# Working through a minibinder's interface with a rhodanese-like protein

The starting design is a 66-residue minibinder that lays two helices and a loop against its target, a rhodanese-like domain-containing protein from Verrucomicrobiales.

Target sequence: MKPIYAAILLLPLPLLADAGNPAIDYPGFVKMTVDVGQLRAERRVSESEFLRMAAEPGTVILDTRSKNKFDKLHAKGAIHLNFSDFSQDALAKLIPDRETRILIYCNNNFDGEPRLLARKSGPVALNIPTFINLHAYGYANVYELKPLLDIRTTKIPFAGSSVK

Starting binder sequence: QYSMKKYVLQHMAMLQYLQYYRRQNGDSSDEIDDLFDDVQNPEDLERFIREMGRRGIFDEDDFLNL

Here is the predicted structure of the unmutated complex.
């Protein structure tokens, strides 16, 4: 399978496979995206919950933005994997245990730093494909920072070359 | 709305292409990923696609015509 398909495709659901050609399963894709969206509603965390979880041993914060933006400004303690690098092998090298609790955030969680955390339009916020693809690769213990926070007042500490 | 649907589809297609591109080019694609991280709206995405075409990275018509 070409790498392009791996970034978006979810595992098909055999009971919901497209009639006439089970190798193409649009209904299964729809069901999986809906199911992930329902799970996500229970996996969004407040700023305080994010901080509490991040302090626990064995929890990782994953930043999937570009390397340049990560290097300049990221949540303190975050590990990095470009979303464009997502593959089974890349994730397994970075997070070997599929049961690892993963906290994710993206540009749309922070306001006040438009050069390093550029706001995406809502349907293309990076947390969406990151959450979906982590589940598709078998990392089901994923939590997403819920709020849009003012970067100047957030309790979440930041690191990187732009931080004084 | 139609322009938002086109934008979402183009953005998704570009995410897929950038995975492919990075597998072919490794860390040398860091600048392109960084430029894409700056895209906020349909006008930014069109500028990005045209710039990639100008650089010879892909044929811009493959993405502008979706």
């Amino acid at each position: 399978m070409k790498p392009i398909y791996a970034a978006i495709l979810l595992l098909p659901l055999p009971l919901l496979a497209d009639a006439g050609n089970p190798a193409i399963d649009y209904p299964g894709f729809v069901k999986m995206t809906v199911d992930v969206g329902q799970l996500r509603a229970e996996r969004r965390v407040s700023e305080s919950e994010f901080l509490r979880m991040a302090a626990e041993p064995g929890t990782v914060i994953l930043d999937t933005r570009s390397k340049n933006k990560f290097d300049k400004l990221h949540a303190k303690g975050a590990i990095h994997l470009n979303f464009s690098d997502f593959s089974q092998d890349a994730l397994a090298k970075l997070i070997p245990d599929r049961e690892t609790r993963i906290l994710i955030y993206c540009n749309n969680n922070f306001d006040g730093e438009p050069r390093l955390l550029a706001r995406k339009s809502g349907p293309v916020a990076l947390n969406i494909p990151t959450f979906i693809n982590l589940h598709a690769y078998g990392y089901a213990n994923v939590y997403e920072l819920k709020p849009l926070l003012d970067i100047r007042t957030t309790k979440i500490p930041f690191a990187g070359s732009s931080v004084k | 709305q139609y322009s938002m649907k086109k934008y979402v589809l183009q953005h998704m297609a570009m995410l897929q292409y950038l995975q492919y591109y990075r597998r072919q080019n490794g860390d040398s694609s860091d600048e392109i990923d960084d430029l894409f991280d700056d895209v906020q709206n349909p006008e930014d995405l069109e500028r990005f696609i045209r710039e990639m075409g100008r650089r010879g990275i892909f044929d811009e018509d493959d993405f502008l015509n979706l």

Every structure here is modeled, and every effect on binding is an estimate that no experiment has tested.

The binder's first helix begins with mostly nonpolar contacts: Tyr7, Val8 and His11 gather around target Val124, and Leu15 meets target Phe83. Farther along, binder Gln19 and Arg23 hydrogen-bond to the target's backbone, and Arg22 forms a salt bridge with target Asp85.

The second helix presents an acidic face. Binder Asp34, Asp37 and Asp38 pair with target Lys69, while Asp33 hydrogen-bonds to target Ser84. The loop that follows runs beside target Ala118, Arg119 and Lys120.

## Round 1: D33G

D33G removes the second-helix side chain that hydrogen-bonds to target Ser84. Swap in glycine and the design ends up a much weaker binder in the prediction. It cannot be placed reliably on the target, so there are no new contacts to read. Glycine both gives up the hydrogen bond and tends to loosen helices, and either could matter. The starting design remains the current lead.

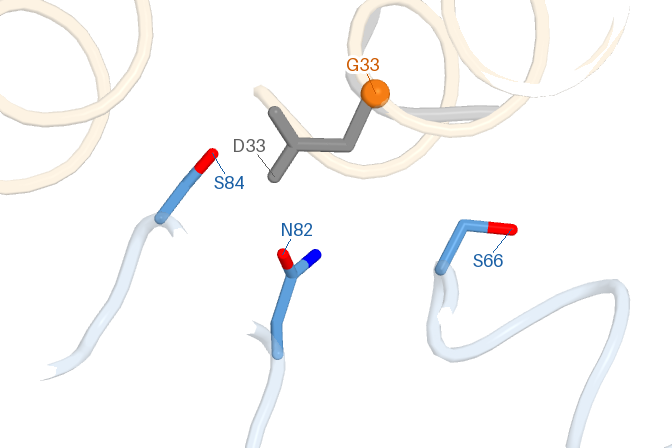
D33G beside target Ser66, Asn82 and Ser84, with the old side chain in gray, the new residue in orange and target residues in blue. These views use one predicted model apiece and draw its polar contacts as dashes; the description keeps to bonds found in a majority of the models.

## Round 2: Q40D

Binder Gln40, in the loop, rests against target Ala118 and hydrogen-bonds to the backbone of target Arg119. The predicted effect of Q40D on binding is strongly negative, and the change is dropped. No trustworthy binding arrangement emerges. Aspartate is shorter than glutamine and lacks its hydrogen-bond donor, so it may be unable to make the same backbone contact.

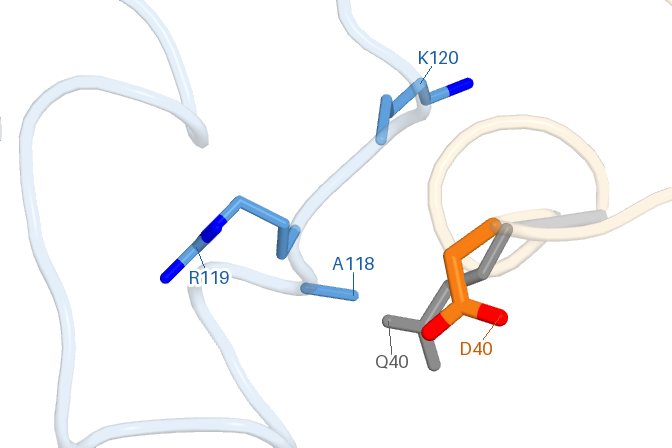
Q40D with target Ala118, Arg119 and Lys120.

## Round 3: Y7T

The change is Y7T, which replaces a first-helix ring lying against target Val124. The computed effect on the binder's hold is a far looser grip, so Tyr7 stays. The variant's position on the target is uncertain. Threonine offers less surface and its branched side chain suits helices poorly, so the cost could lie in either packing or helix stability.

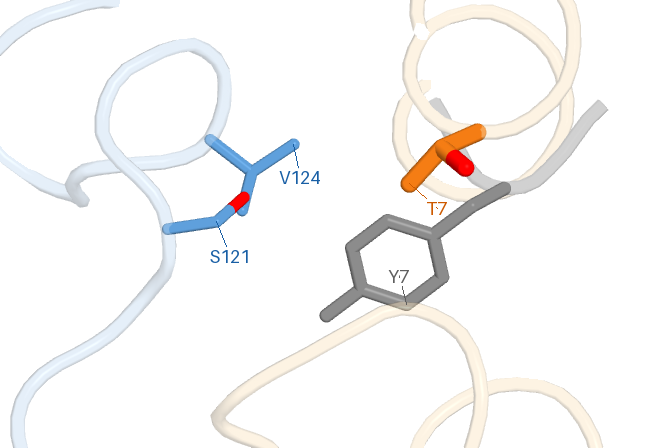
Y7T near target Ser121 and Val124.

## Round 4: Q16Y/Q19K

Both changes lie in the first helix. Binder Gln16 has no consistent partner, whereas Gln19 touches target Ser84 and hydrogen-bonds to the backbone of target Phe83 and Phe86. Given Q16Y/Q19K, the model would expect greatly diminished binding, and neither change is kept. The complex is too uncertain to describe. Losing the Gln19 amide is a plausible cause, but the paired changes cannot be separated.

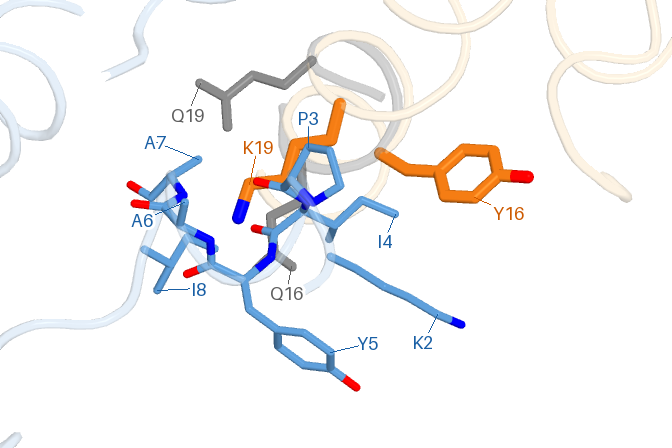
Q16Y/Q19K laid onto the earlier design's pose, with target residues Lys2 through Ile8.

## Round 5: L15F

Binder Leu15 sits midway along the first helix, against target Phe83. With L15F, the predicted affinity for the target falls, and leucine is retained.

The new ring reaches target Leu126 and Pro129 as well as Phe83. Meanwhile, binder His11 gains packing and a hydrogen bond with target Lys120, and binder Tyr7 loses target Val124. The bulky ring may shift how the helix sits. Touching more of the target does not necessarily mean fitting it better.

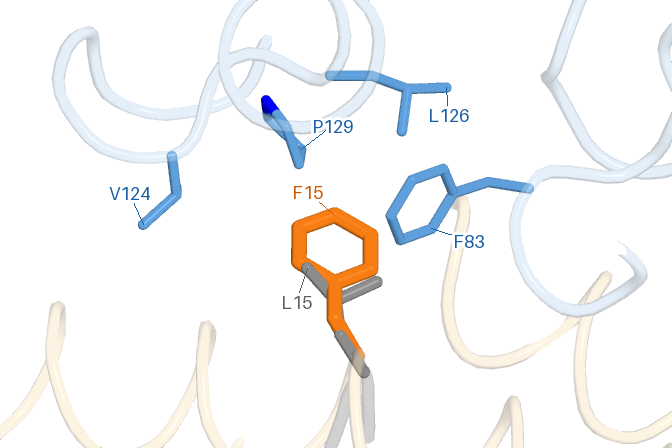
L15F among target Phe83, Val124, Leu126 and Pro129.

## Round 6: D30F/Q40S

Binder Asp30, in the second helix, lies against target Lys67, and Gln40 links the loop to target Ala118 and Arg119. Swap in D30F/Q40S and the modeled binder ends up far weaker, so both are discarded. It finds no dependable placement. Phenylalanine removes a negative charge beside a lysine, and serine shortens position 40 as aspartate did. Either could contribute.

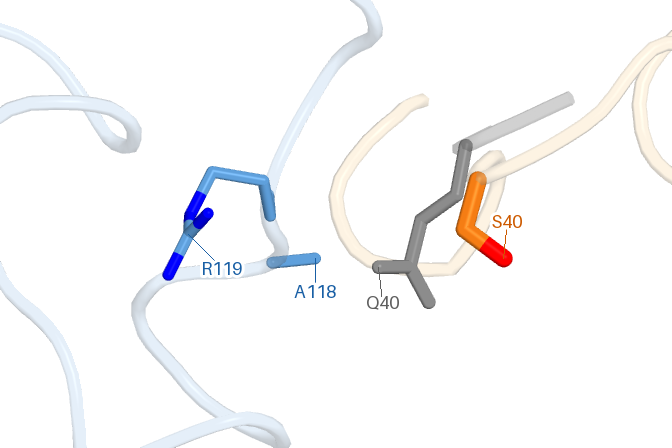
Q40S laid onto the earlier design's pose, beside target Ala118 and Arg119.

## Round 7: H11Y/Q16M

In the first helix, binder His11 touches target Val124, while Gln16 makes no lasting contact. The computed effect of H11Y/Q16M on binding is negative, leaving the current lead unchanged. The model is unsure where this variant sits, so contacts cannot explain the loss or assign it to one change.

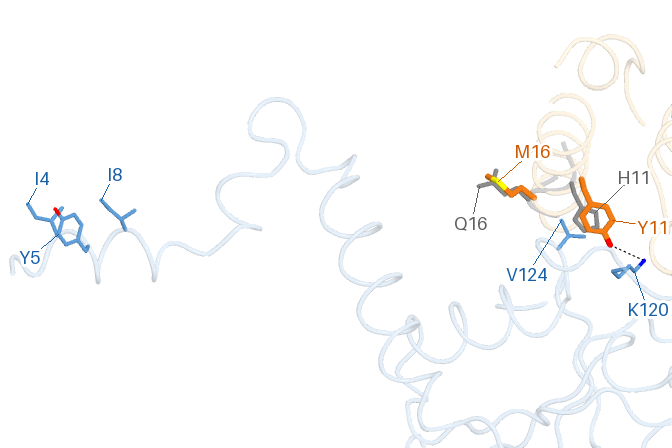
H11Y/Q16M with target Ile4, Tyr5, Ile8, Lys120 and Val124.

## Round 8: Q19H

This time binder Gln19 changes alone, with Q19H replacing the amide that bonds to the backbone of target Phe83 and Phe86. The predicted hold on the target is looser, and glutamine stays. No reliable geometry is available. Histidine can also form hydrogen bonds, but its rigid ring probably cannot position them as glutamine does.

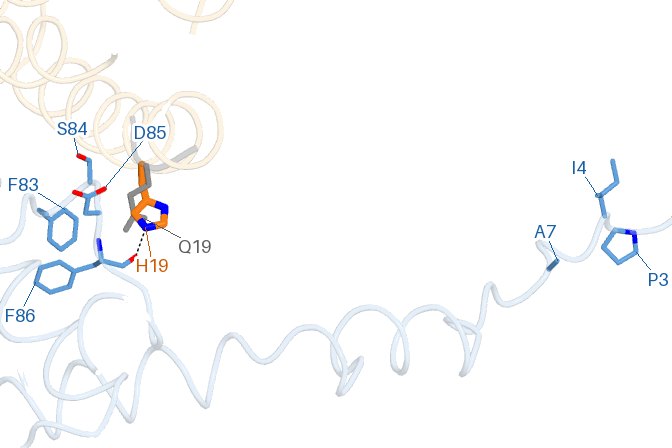
Q19H with target residues including Phe83, Ser84, Asp85 and Phe86.

## Round 9: M12Y

Binder Met12 sits in the first helix without consistently touching the target. Given M12Y, the model would expect improved binding, and this variant becomes the current lead.

Tyr12 lies against target Val124 and Pro129 and hydrogen-bonds to the backbone of target Pro123. Tyrosine seems to suit this patch because its ring covers nonpolar side chains while its hydroxyl reaches a polar backbone group.

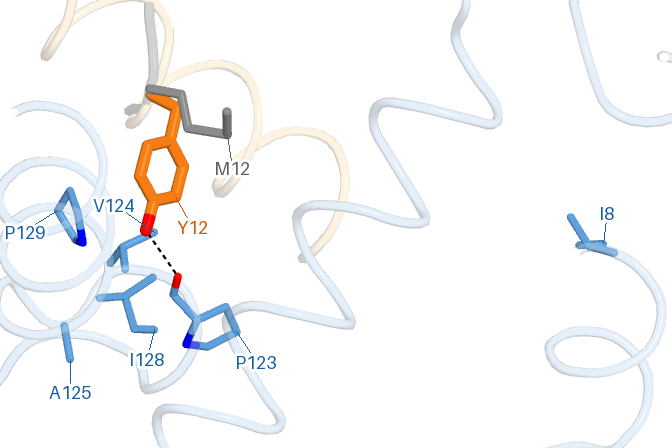
M12Y with target residues including Pro123, Val124, Ile128 and Pro129.

## Round 10: H11F/Q19L

In the current lead, binder His11 touches target Val124, and Gln19 meets target Ser84 and hydrogen-bonds to the backbone of target Phe86. With H11F/Q19L, the computed affinity falls sharply, and the pair is set aside.

Phe11 contacts target Lys120 and Val124, while Leu19 contacts target Phe83 and Ser84. Leucine's side chain cannot replace the hydrogen bond and may cover a polar backbone group without satisfying it. That fits the earlier losses at position 19, although Phe11 may share the blame.

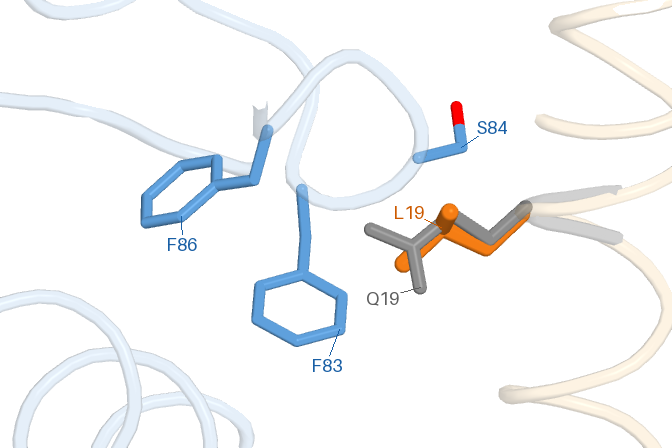
Q19L beside target Phe83, Ser84 and Phe86.

## Round 11: Y12F

Y12F removes only the hydroxyl from binder Tyr12, which bonds to the backbone of target Pro123 while the ring covers Val124 and Pro129. Swap in phenylalanine and the binder is predicted to end up weaker, so tyrosine is kept.

Phe12 has no persistent target contact, and binder Arg23 loses its hydrogen bond to the backbone of target Phe86. This suggests that the hydroxyl anchors the ring where it can pack.

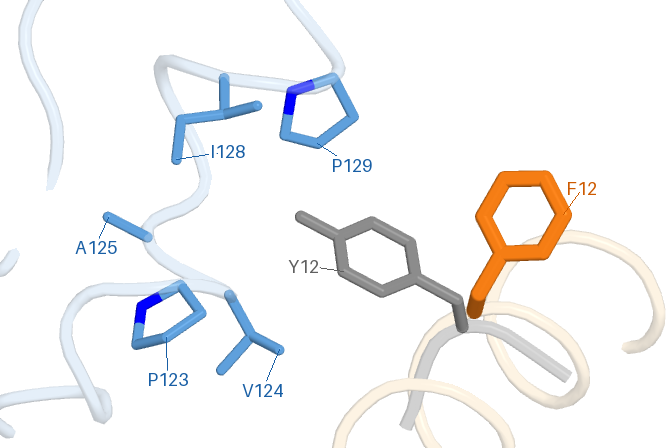
Y12F with target Pro123, Val124, Ala125, Ile128 and Pro129.

## Round 12: F36V

Binder Phe36, in the second helix, uses its own backbone to hydrogen-bond to target Lys120. The modeled effect of F36V on binding is about neutral, and the current lead keeps Phe36.

Val36 makes the same backbone bond, which probably explains the tolerance. Other contacts rearrange: binder Gln19 moves its hydrogen bond from target Phe86 to Phe83, binder Ser28 gains one to target Asp85, and binder Leu15 and Arg22 lose some packing.

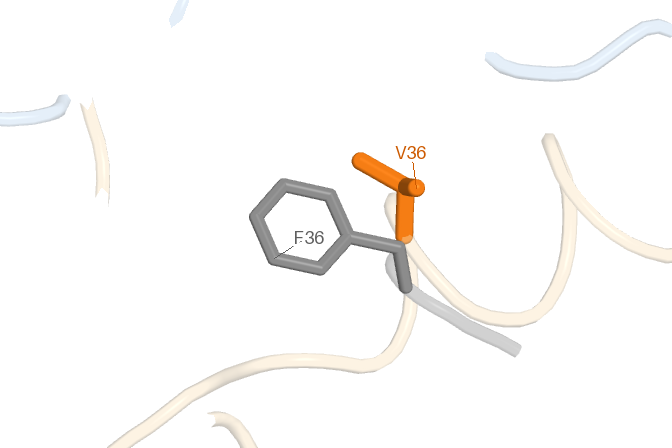
F36V, with no target residue near enough to be drawn.

## Round 13: L15M

The change is L15M, at a binder leucine that now touches both Phe83 and Pro129 of the target. The expected hold on the target is tighter, and Met15 joins Tyr12 in the current lead.

Methionine keeps the same partners, while binder Asp37 gains contact with target Ser66. A flexible, unbranched chain may settle into this nonpolar patch more comfortably than leucine or phenylalanine, though the contacts alone do not establish that.

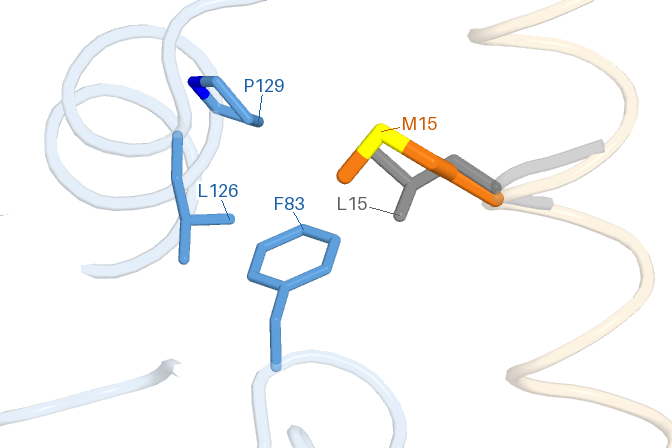
L15M beside target Phe83, Leu126 and Pro129.

## Round 14: M4E/S29A

Binder Met4, early in the first helix, only grazes target Ser121, and Ser29, in the second helix, has no regular target partner. Given M4E/S29A, the model would expect improved binding, so both enter the current lead.

Glu4 merely brushes target Ser121 and Pro123, and Ala29 still has no stable contact. Elsewhere, binder Tyr12 adds packing against target Pro123, and binder Arg22 gains contact with target Asn82 and a hydrogen bond to Ser84. Binder Asp37 loses its contact with target Ser66. The benefit may be indirect, since alanine favors helices and glutamate suits a helix's amino end, but neither change can be credited alone.

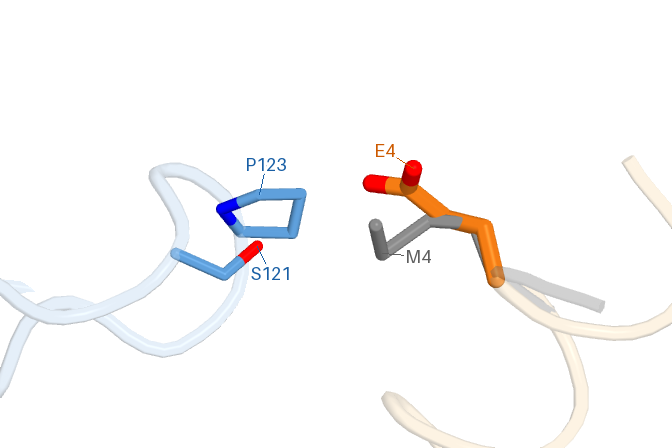
M4E near target Ser121 and Pro123.

## Round 15: M15I/D33S

Binder Met15 lies against target Phe83 and Pro129, and Asp33 hydrogen-bonds to target Ser84. With M15I/D33S, the predicted affinity falls steeply, and the current lead stands.

Ile15 keeps Phe83 but loses Pro129, while Ser33 loses the hydrogen bond and only skims target Ser66 and Asn82. Binder Arg22 also loses its bond to target Ser84, and binder Tyr12 and Gln40 give up some packing. Both changed sites lose contacts, so either could be responsible.

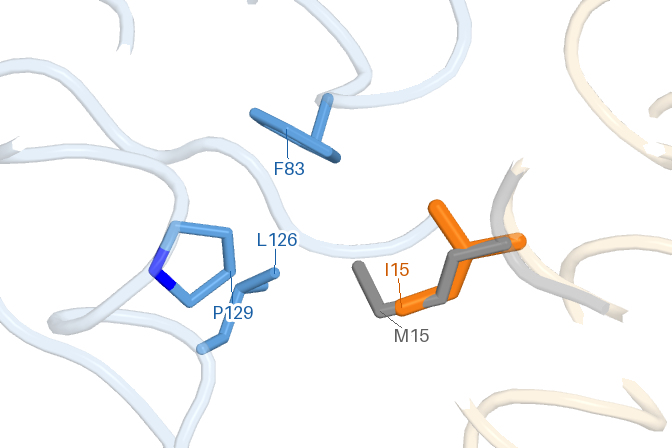
M15I with target Phe83, Leu126 and Pro129.

## Round 16: D33S

Here Met15 stays, and only binder Asp33, the partner of target Ser84, is replaced. The computed effect of D33S on binding is strongly negative, so aspartate is retained.

Ser33 again makes only glancing contact with target Ser66 and Asn82, and binder Arg22 again loses its bond to Ser84. Together with D33G, this suggests that aspartate's reach and charge organize the polar contacts here. D33S is enough for a large predicted loss, which leaves the effect of M15I unresolved.

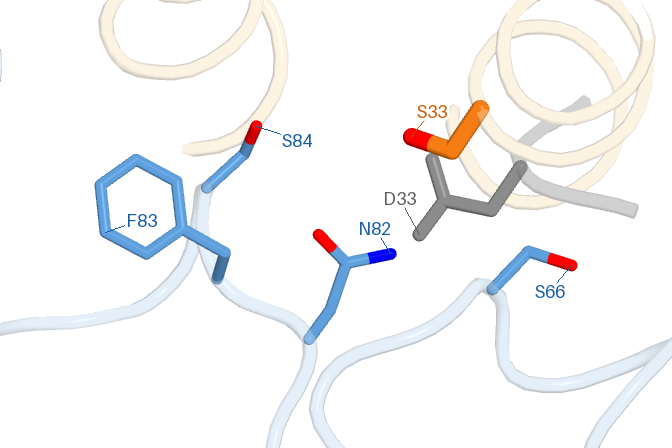
D33S beside target Ser66, Asn82, Phe83 and Ser84.

## The resulting design

The best design overall is the lead from round 14, carrying M4E/M12Y/L15M/S29A. It is predicted to bind far better than the start, and its interface is modeled with confidence.

Final binder sequence: QYSEKKYVLQHYAMMQYLQYYRRQNGDSADEIDDLFDDVQNPEDLERFIREMGRRGIFDEDDFLNL

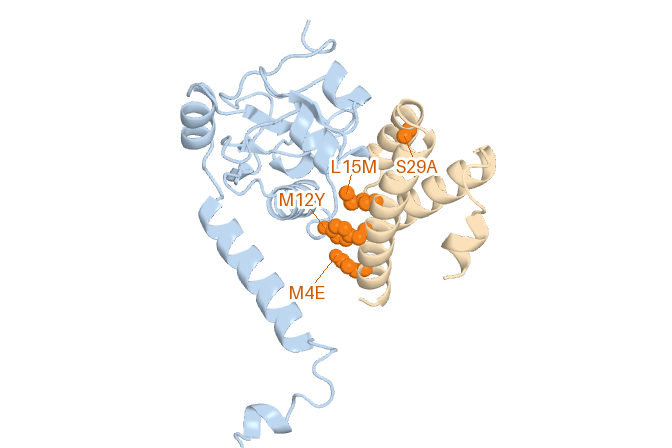
The whole final complex, with the target in pale blue, the binder in pale orange and the side chains of M4E/M12Y/L15M/S29A as orange spheres.

## What this target wants from a binder

Against the target's nonpolar patch of Phe83, Pro123, Val124 and Pro129, the predictions favor tyrosine at binder position 12, including its hydroxyl, and flexible methionine at position 15. Binder Val8 and His11 complete this face. Phenylalanine is disfavored at both 12 and 15.

Around target Ser84, the predictions favor polar side chains with enough reach, particularly binder Asp33 and Gln19, accompanied by Arg22 and Arg23. Binder Asp34, Asp37 and Asp38 supply negative charge around target Lys69, although they are never varied. In the binder's loop, glutamine is favored at position 40, where it reaches the backbone of target Arg119.

Binder position 36 contacts the target through its backbone and tolerates valine, while Glu4 and Ala29 are favored as a pair. The predictions argue against shortening the side chain at 33 or 40, putting threonine at 7, or giving up the amide at 19.